# Tuning a nanobody against a nucleotidyltransferase domain-containing protein

A glutamate sits on one helix of this target, with a tyrosine, a leucine and a phenylalanine from the starting nanobody gathered around it. The target is a nucleotidyltransferase domain-containing protein from Actinomycetota, possibly just one domain of it. All structures and binding changes here are computed predictions, and none has been measured.

Target sequence: MVLTTAVNRRELQRYLARVGDRWPIDIAVLGGARVADEQGAPPQRERGPEFIVILVSSSFEGMPWLERVYHAGSLWDGLEMGAPADVHCYTPSEFERKRVTLPRVSQAVEHGIDLLAEAPA

Starting nanobody: QLQLVESGGGLVQPGGSLRLSCEASGFTSNVIYDYWYRQAPGKQRELVAFITRRGTTDYADSVKGRFTISRDNAKNTVYLQMNSLRPEDTAIYYCAKLYRRGPKLKIYWGKGTPVTVSS

Predicted structure:
Amino acid sequence: MVLTTAVNRRELQRYLARVGDRWPIDIAVLGGARVADEQGAPPQRERGPEFIVILVSSSFEGMPWLERVYHAGSLWDGLEMGAPADVHCYTPSEFERKRVTLPRVSQAVEHGIDLLAEAPA
Amino acid sequence: QLQLVESGGGLVQPGGSLRLSCEASGFTSNVIYDYWYRQAPGKQRELVAFITRRGTTDYADSVKGRFTISRDNAKNTVYLQMNSLRPEDTAIYYCAKLYRRGPKLKIYWGKGTPVTVSS
């Protein structure tokens, strides 16, 4: 869309609340093409997912990867956000490995929005 | 202003022990994880150990059972106890913190403390 709109922060807060009701979250980051557009980044040759969500919790220990992303993904409201999300759910140990080895994860951490920063009062 | 100061490095014989300290200042309650990294000459910096805000720890496979990370919040200090040291542990050791700054996550690096393990 030529007129990329602002990220719906109110729905993000609701999403984070739904996620937090299930798991204690250490890190929650939103990246992806919509976030990059809002921050004025130059268009990339390959656009990639509109939203990338990274969630980190010790409560994912012992839970199969697909089960984590299915449950966390089911909480995402794509209609309110305007696009689906590519959801990543890591234990702290998995996150430390992935943020170094996977460019999409490292870019989201470096340039994305920290969803746990300064919740509305 | 943020500051991390490592200490406790030095020369030690194989099989020996060292305790590294990382004293922090300027950080508030915004720290998420504490790390120790190391970098040997000609190699990329590698994660050695980390400790989460809740006290969960993990280690590189090469140091499990020999190294222990711990934290003393009253002293704003993170430690790395290194036992059964081997020549391949020779590196500059860095502490680091993952912390929140505004809407972003940032990592702050210490200046490093050298550790040499040789007979």

Numbering is sequential along each chain, with no antibody scheme. Mutations always belong to the binder, and target residues are marked as such. That glutamate is target E96.

## CDR1 and CDR3 around target E96 and D114

The first design combines Y35K, T56L and P103K. In CDR1, Y35 hydrogen-bonds to target E96 and R99. T56 in CDR2 grazes target S58, and P103 in CDR3 makes a backbone-to-backbone hydrogen bond with target D114. The sequence containing these mutations is predicted to bind more loosely than the start. K35 and K103 gain salt bridges to target E96 and E118, but sit near target R99 and R9, respectively. Repulsion and the lost tyrosine bonds may outweigh the gains.

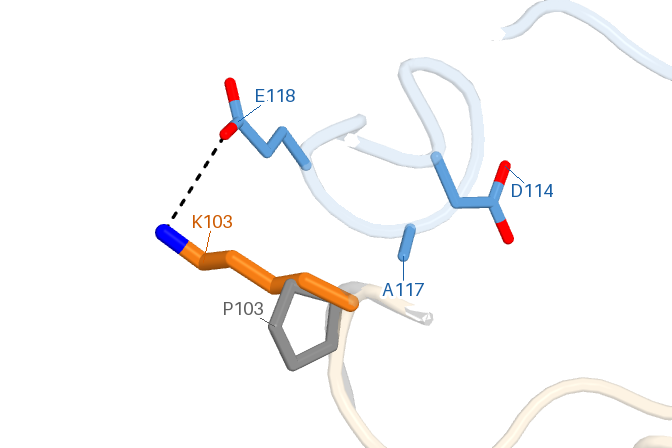
P103K near target D114, A117 and E118, with the old side chain gray, the new one orange and target residues blue. Only one of the repeated predictions is pictured each time, with dashes for its possible hydrogen bonds; some don't hold up in repeat predictions, and the text doesn't count them.

Next, again from the start, come Y33H and I107Q. Y33 hydrogen-bonds to target D26 and rests against target I27 and P92, while I107 in CDR3 hardly reaches target R99. This variant is expected to associate more readily, and it becomes the running best. H33 now hydrogen-bonds to target E96, and Q107 to target R99. Neutral polar groups plausibly suit these neighboring opposite charges, though neither mutation is tested alone.

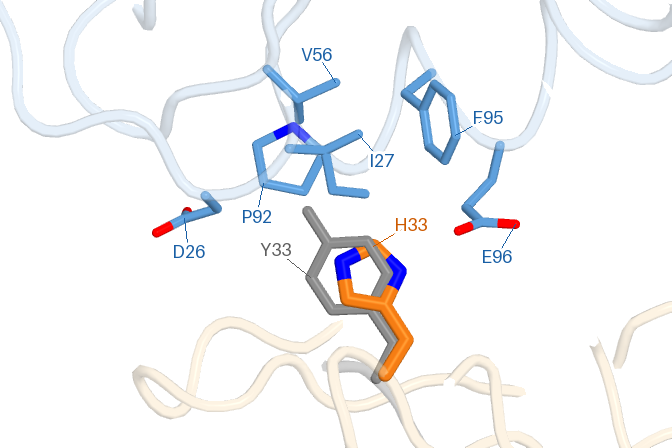
Y33H among target D26, I27, V56, P92, F95 and E96.

Y35F removes the hydroxyl that bonds to target E96 and R99, and its partner K104T shortens a CDR3 residue bonded to the backbone of target H111. Against the target, the pair makes for a much worse predicted binder. F35 still leans on target E96, but the hydrogen bonds at both positions disappear, which probably explains the drop. Binder R100 also loses its packing against target D114.

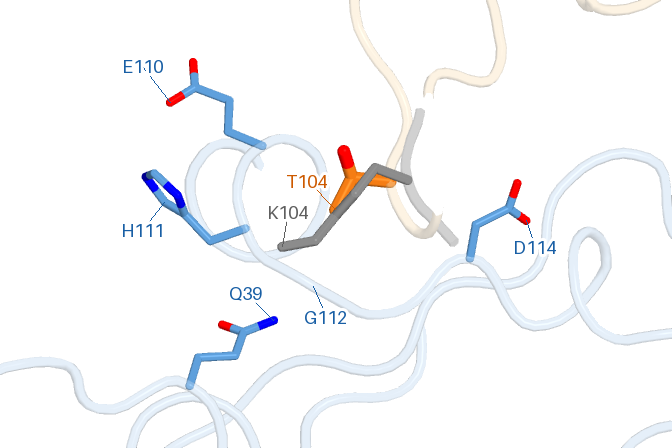
K104T beside target H111, G112 and D114.

## The surface around target P92, D26 and I27

T52F and R54F put two rings into CDR2, where T52 touches target P92 and R54 forms a salt bridge with target D26. The predicted call is sharply reduced binding. The model cannot place this nanobody reliably, so crowding and a lost charge pair are only guesses at the cause.

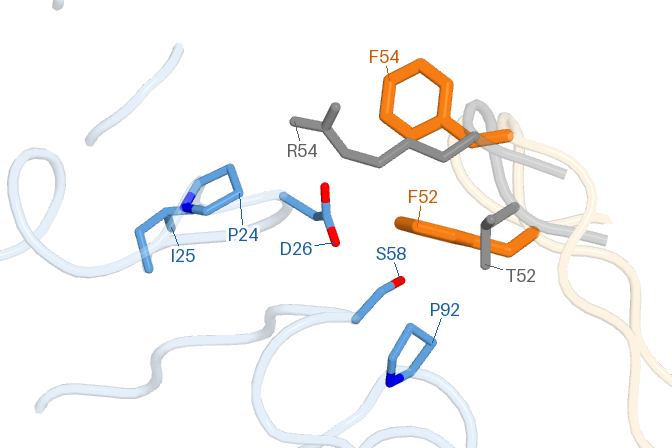
T52F and R54F near target D26, S58 and P92.

Y35L replaces the tyrosine bonded to target E96 and R99, while L105N changes a CDR3 leucine lying against target V29 and D114. Taken as a whole, this variant is expected to bind far less tightly than the running best. Of those partners, L35 keeps only packing with target E96, and N105 with target D114. Binder H33 and L98 gain contacts on the helix, apparently too little to offset the lost hydrogen bonds and hydrophobic contact.

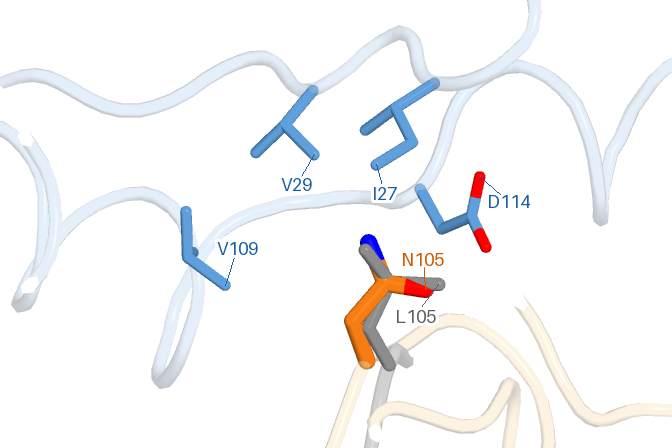
L105N with target I27, V29, V109 and D114.

I32V trims a CDR1 side chain resting on target I27, and T56F enlarges one that only skims target S58. The sequence containing both is predicted to bind more tightly, so both are carried forward. V32 keeps its contact, while F56 reaches target P92. Aromatic rings often stack well on proline, a plausible reason here, although V32 may contribute.

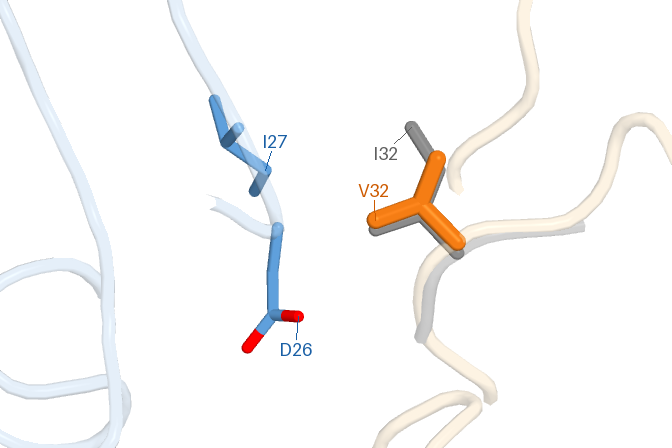
I32V next to target D26 and I27.

## The helix face and the target's C-terminal stretch

Another design brings together Y35N, F56K and G102W. Y35 bonds to target E96 and R99, F56 covers target P92, and G102 in CDR3 just brushes target A117. The variant is modelled to associate about as readily as the running best, which stays in place. N35 nearly loses contact, but K56 forms a salt bridge with target E61, and W102 spreads over target V2 and A117 through P120. Binder H33 and L98 add packing too, so gains may be cancelling losses.

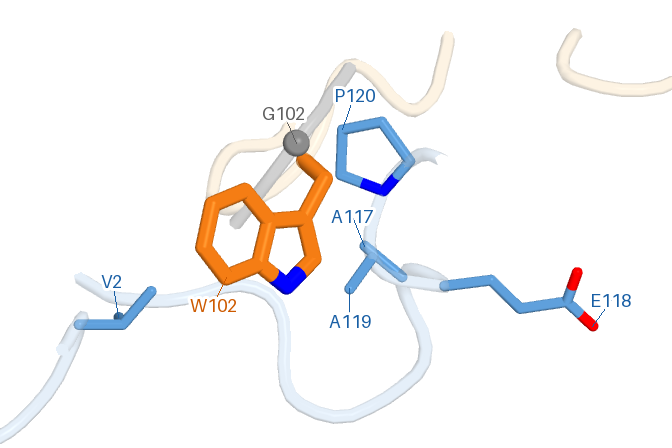
G102W with target V2 and A117 through P120.

H33R, R54I and D58T alter three polar contacts. H33 touches target F95 and bonds to target E96, R54 pairs with target D26, and D58 in CDR2 hydrogen-bonds to target S93. Together they make for a far worse binder in the prediction. No trustworthy arrangement of the complex emerges, so contacts cannot say which mutation is responsible.

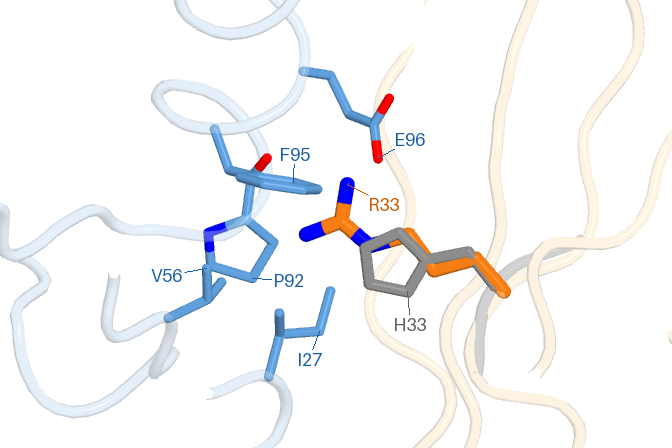
H33R laid onto the earlier design's pose, near target I27, P92, F95 and E96.

F50Y adds a hydroxyl to the CDR2 ring seated on target P92, S93 and E96, and P103E changes the residue whose backbone bonds to target D114. The computed verdict is a large loss of binding. The binding geometry is uncertain, but the hydroxyl may fit poorly, or target D114 may repel the glutamate.

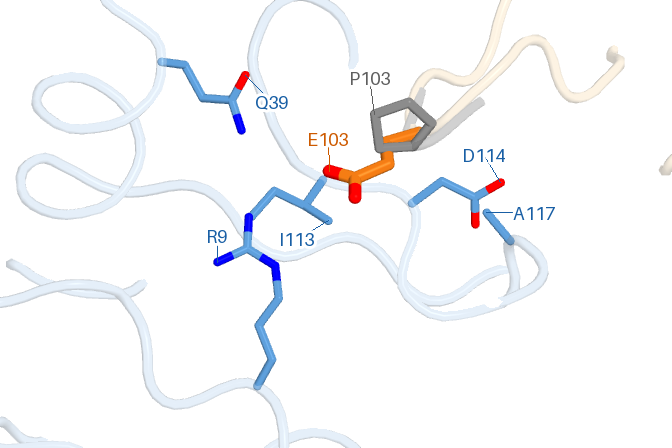
P103E near target R9, I113, D114 and A117.

F50N swaps that same ring for a small amide, while F56Y adds a hydroxyl to the other phenylalanine on target P92. Taken together, they are expected to bind much less tightly than the running best. Again the model finds no dependable placement. Both designs that alter F50 fare badly, hinting that a plain phenyl ring suits this spot, though each carries a second mutation.

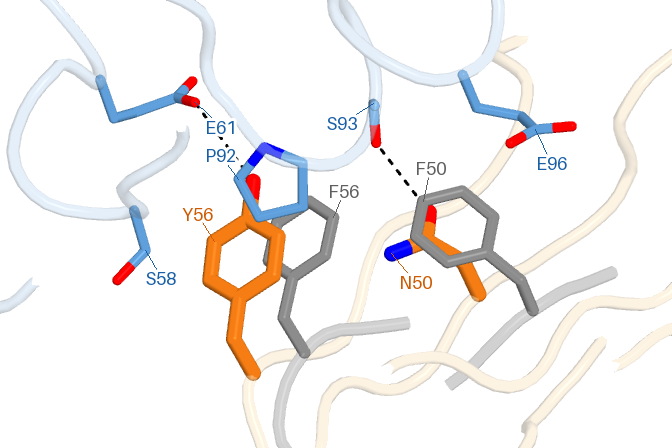
F56Y and F50N with target S58, E61, P92, S93 and E96.

Now consider H33W, R100K and L105R. H33 contacts target F95 and E96, and L105 touches target D114. R100 in CDR3 forms a salt bridge with that aspartate, lies against target L116 and bonds to the backbone of target D26. The sequence containing all three is predicted to bind far more loosely. Without a reliable structure, tryptophan's bulk and the new charge at 105 are only suspects.

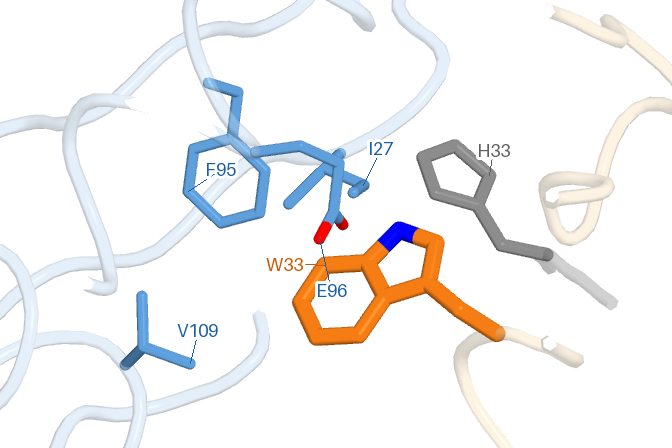
H33W among target I27, F95, E96 and V109.

## Polar contacts at target S93, D26 and D114

F56W enlarges the ring on target P92, and D58L replaces the aspartate bonded to target S93. This variant is computed to associate much less readily than the running best. W56 contacts target S58 and P92, and L58 rests on target S93 without a hydrogen bond. The added packing seems a poor trade for that bond.

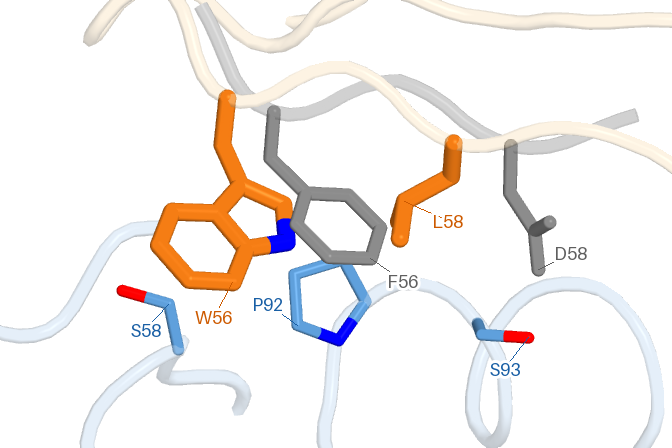
F56W and D58L beside target S58, P92 and S93.

D34S, R100H and P103G arrive together. D34 in CDR1 has no stable target contact, R100 engages target D26, D114 and L116, and P103 bonds through its backbone to target D114. The trio makes for a better predicted binder and becomes the running best. H100 hydrogen-bonds to target D114 and lies against target L116 and A117, G103 keeps the backbone bond, and S34 still has no steady partner. The arginine's salt bridge thus looks dispensable, but the contacts do not clearly explain the gain.

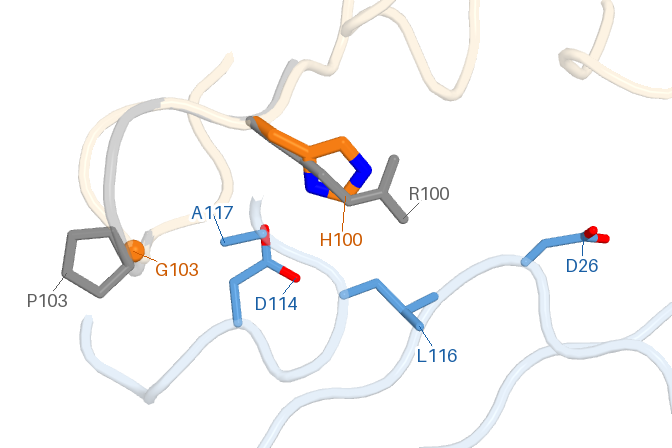
R100H and P103G with target D26, D114, L116 and A117.

R54S shortens the arginine paired with target D26, and D58E lengthens the acid bonded to target S93. The predicted call is greatly weakened binding. Both new residues scarcely reach those partners. Glutamate keeps the charge yet loses the bond, so length may matter at 58, although the missing salt bridge could also account for the drop.

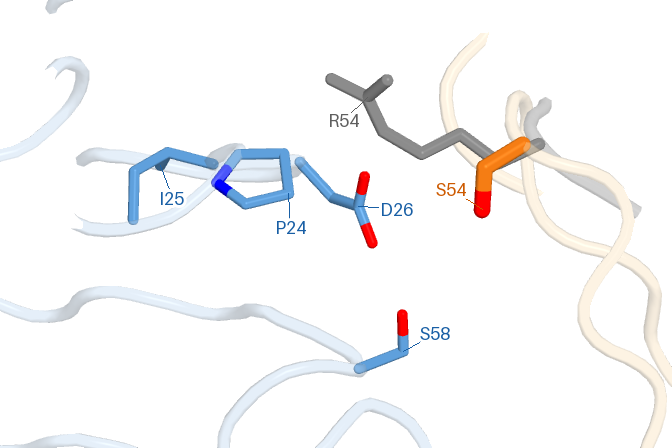
R54S near target P24, I25, D26 and S58.

T28L changes a CDR1 residue with no lasting target contact, and D58R reverses the charge facing target S93. As a pair, they are expected to bind far less tightly than the running best. L28 stays unengaged, R58 forms a salt bridge with target E61, and binder F56 gains contact with target S58. The lost bond to target S93 is the likeliest cause, though an indirect effect of L28 is possible.

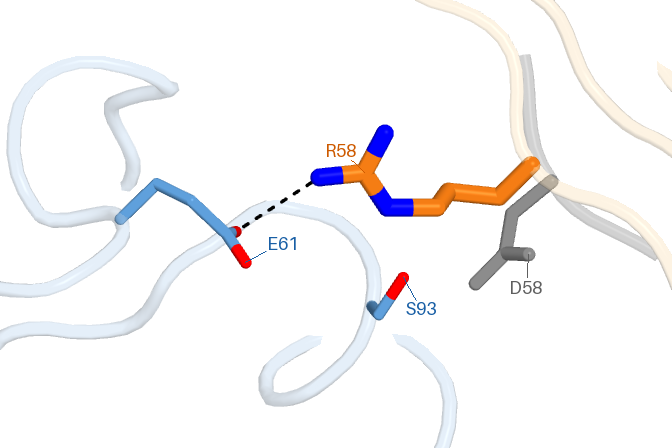
D58R with target E61 and S93.

Y35D, H100L and K104Y each replace a hydrogen-bonding residue: Y35 bonds to target E96 and R99, H100 to target D114, and K104 to the backbone of target H111. The sequence containing them is predicted to bind much more loosely. The model settles on no convincing complex, but lost bonds and an acid beside target E96 are reasonable suspects.

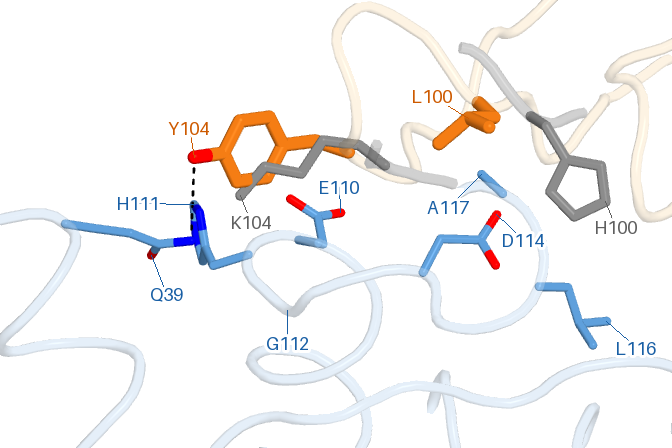
K104Y and H100L near target H111, G112, D114, L116 and A117.

## The whole interface

The best design overall carries I32V, Y33H, D34S, T56F, R100H, P103G and I107Q. It is predicted to bind far better than the start, with a confidently modelled interface.

Its sequence: QLQLVESGGGLVQPGGSLRLSCEASGFTSNVVHSYWYRQAPGKQRELVAFITRRGFTDYADSVKGRFTISRDNAKNTVYLQMNSLRPEDTAIYYCAKLYHRGGKLKQYWGKGTPVTVSS

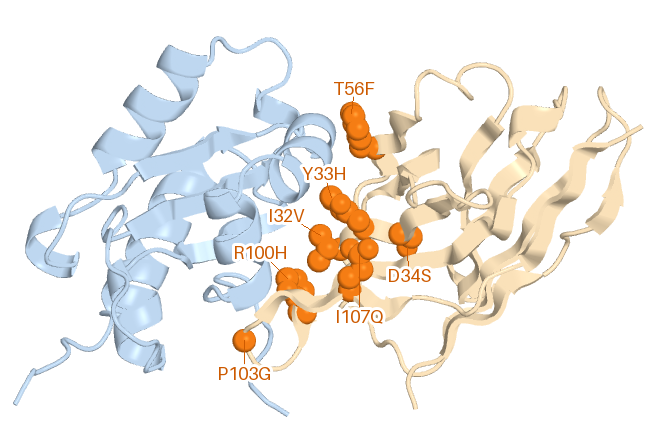
The whole final complex, with the target pale blue, the binder pale orange and side chains that differ from the start as orange spheres.

The predictions favor neutral hydrogen-bonding side chains facing target E96 and R99, supplied by binder H33, Y35 and Q107. They favor phenyl rings at binder 50 and 56 around target P92, with a small T52 alongside, and aliphatic V32 and L105 against target I27 and V29. CDR2 does best with R54 paired to target D26 and the short D58 bonded to target S93. In CDR3, H100 and the backbone of G103 hold target D114, while K104 bonds to the backbone of target H111.

The predictions disfavor placing like charges together and trading those polar contacts for bulk. Every design that replaces F50, R54 or D58 fares far worse, and replacing Y35 breaks even only alongside new contacts elsewhere. Since all mutations come in groups, each preference at a single position remains an inference.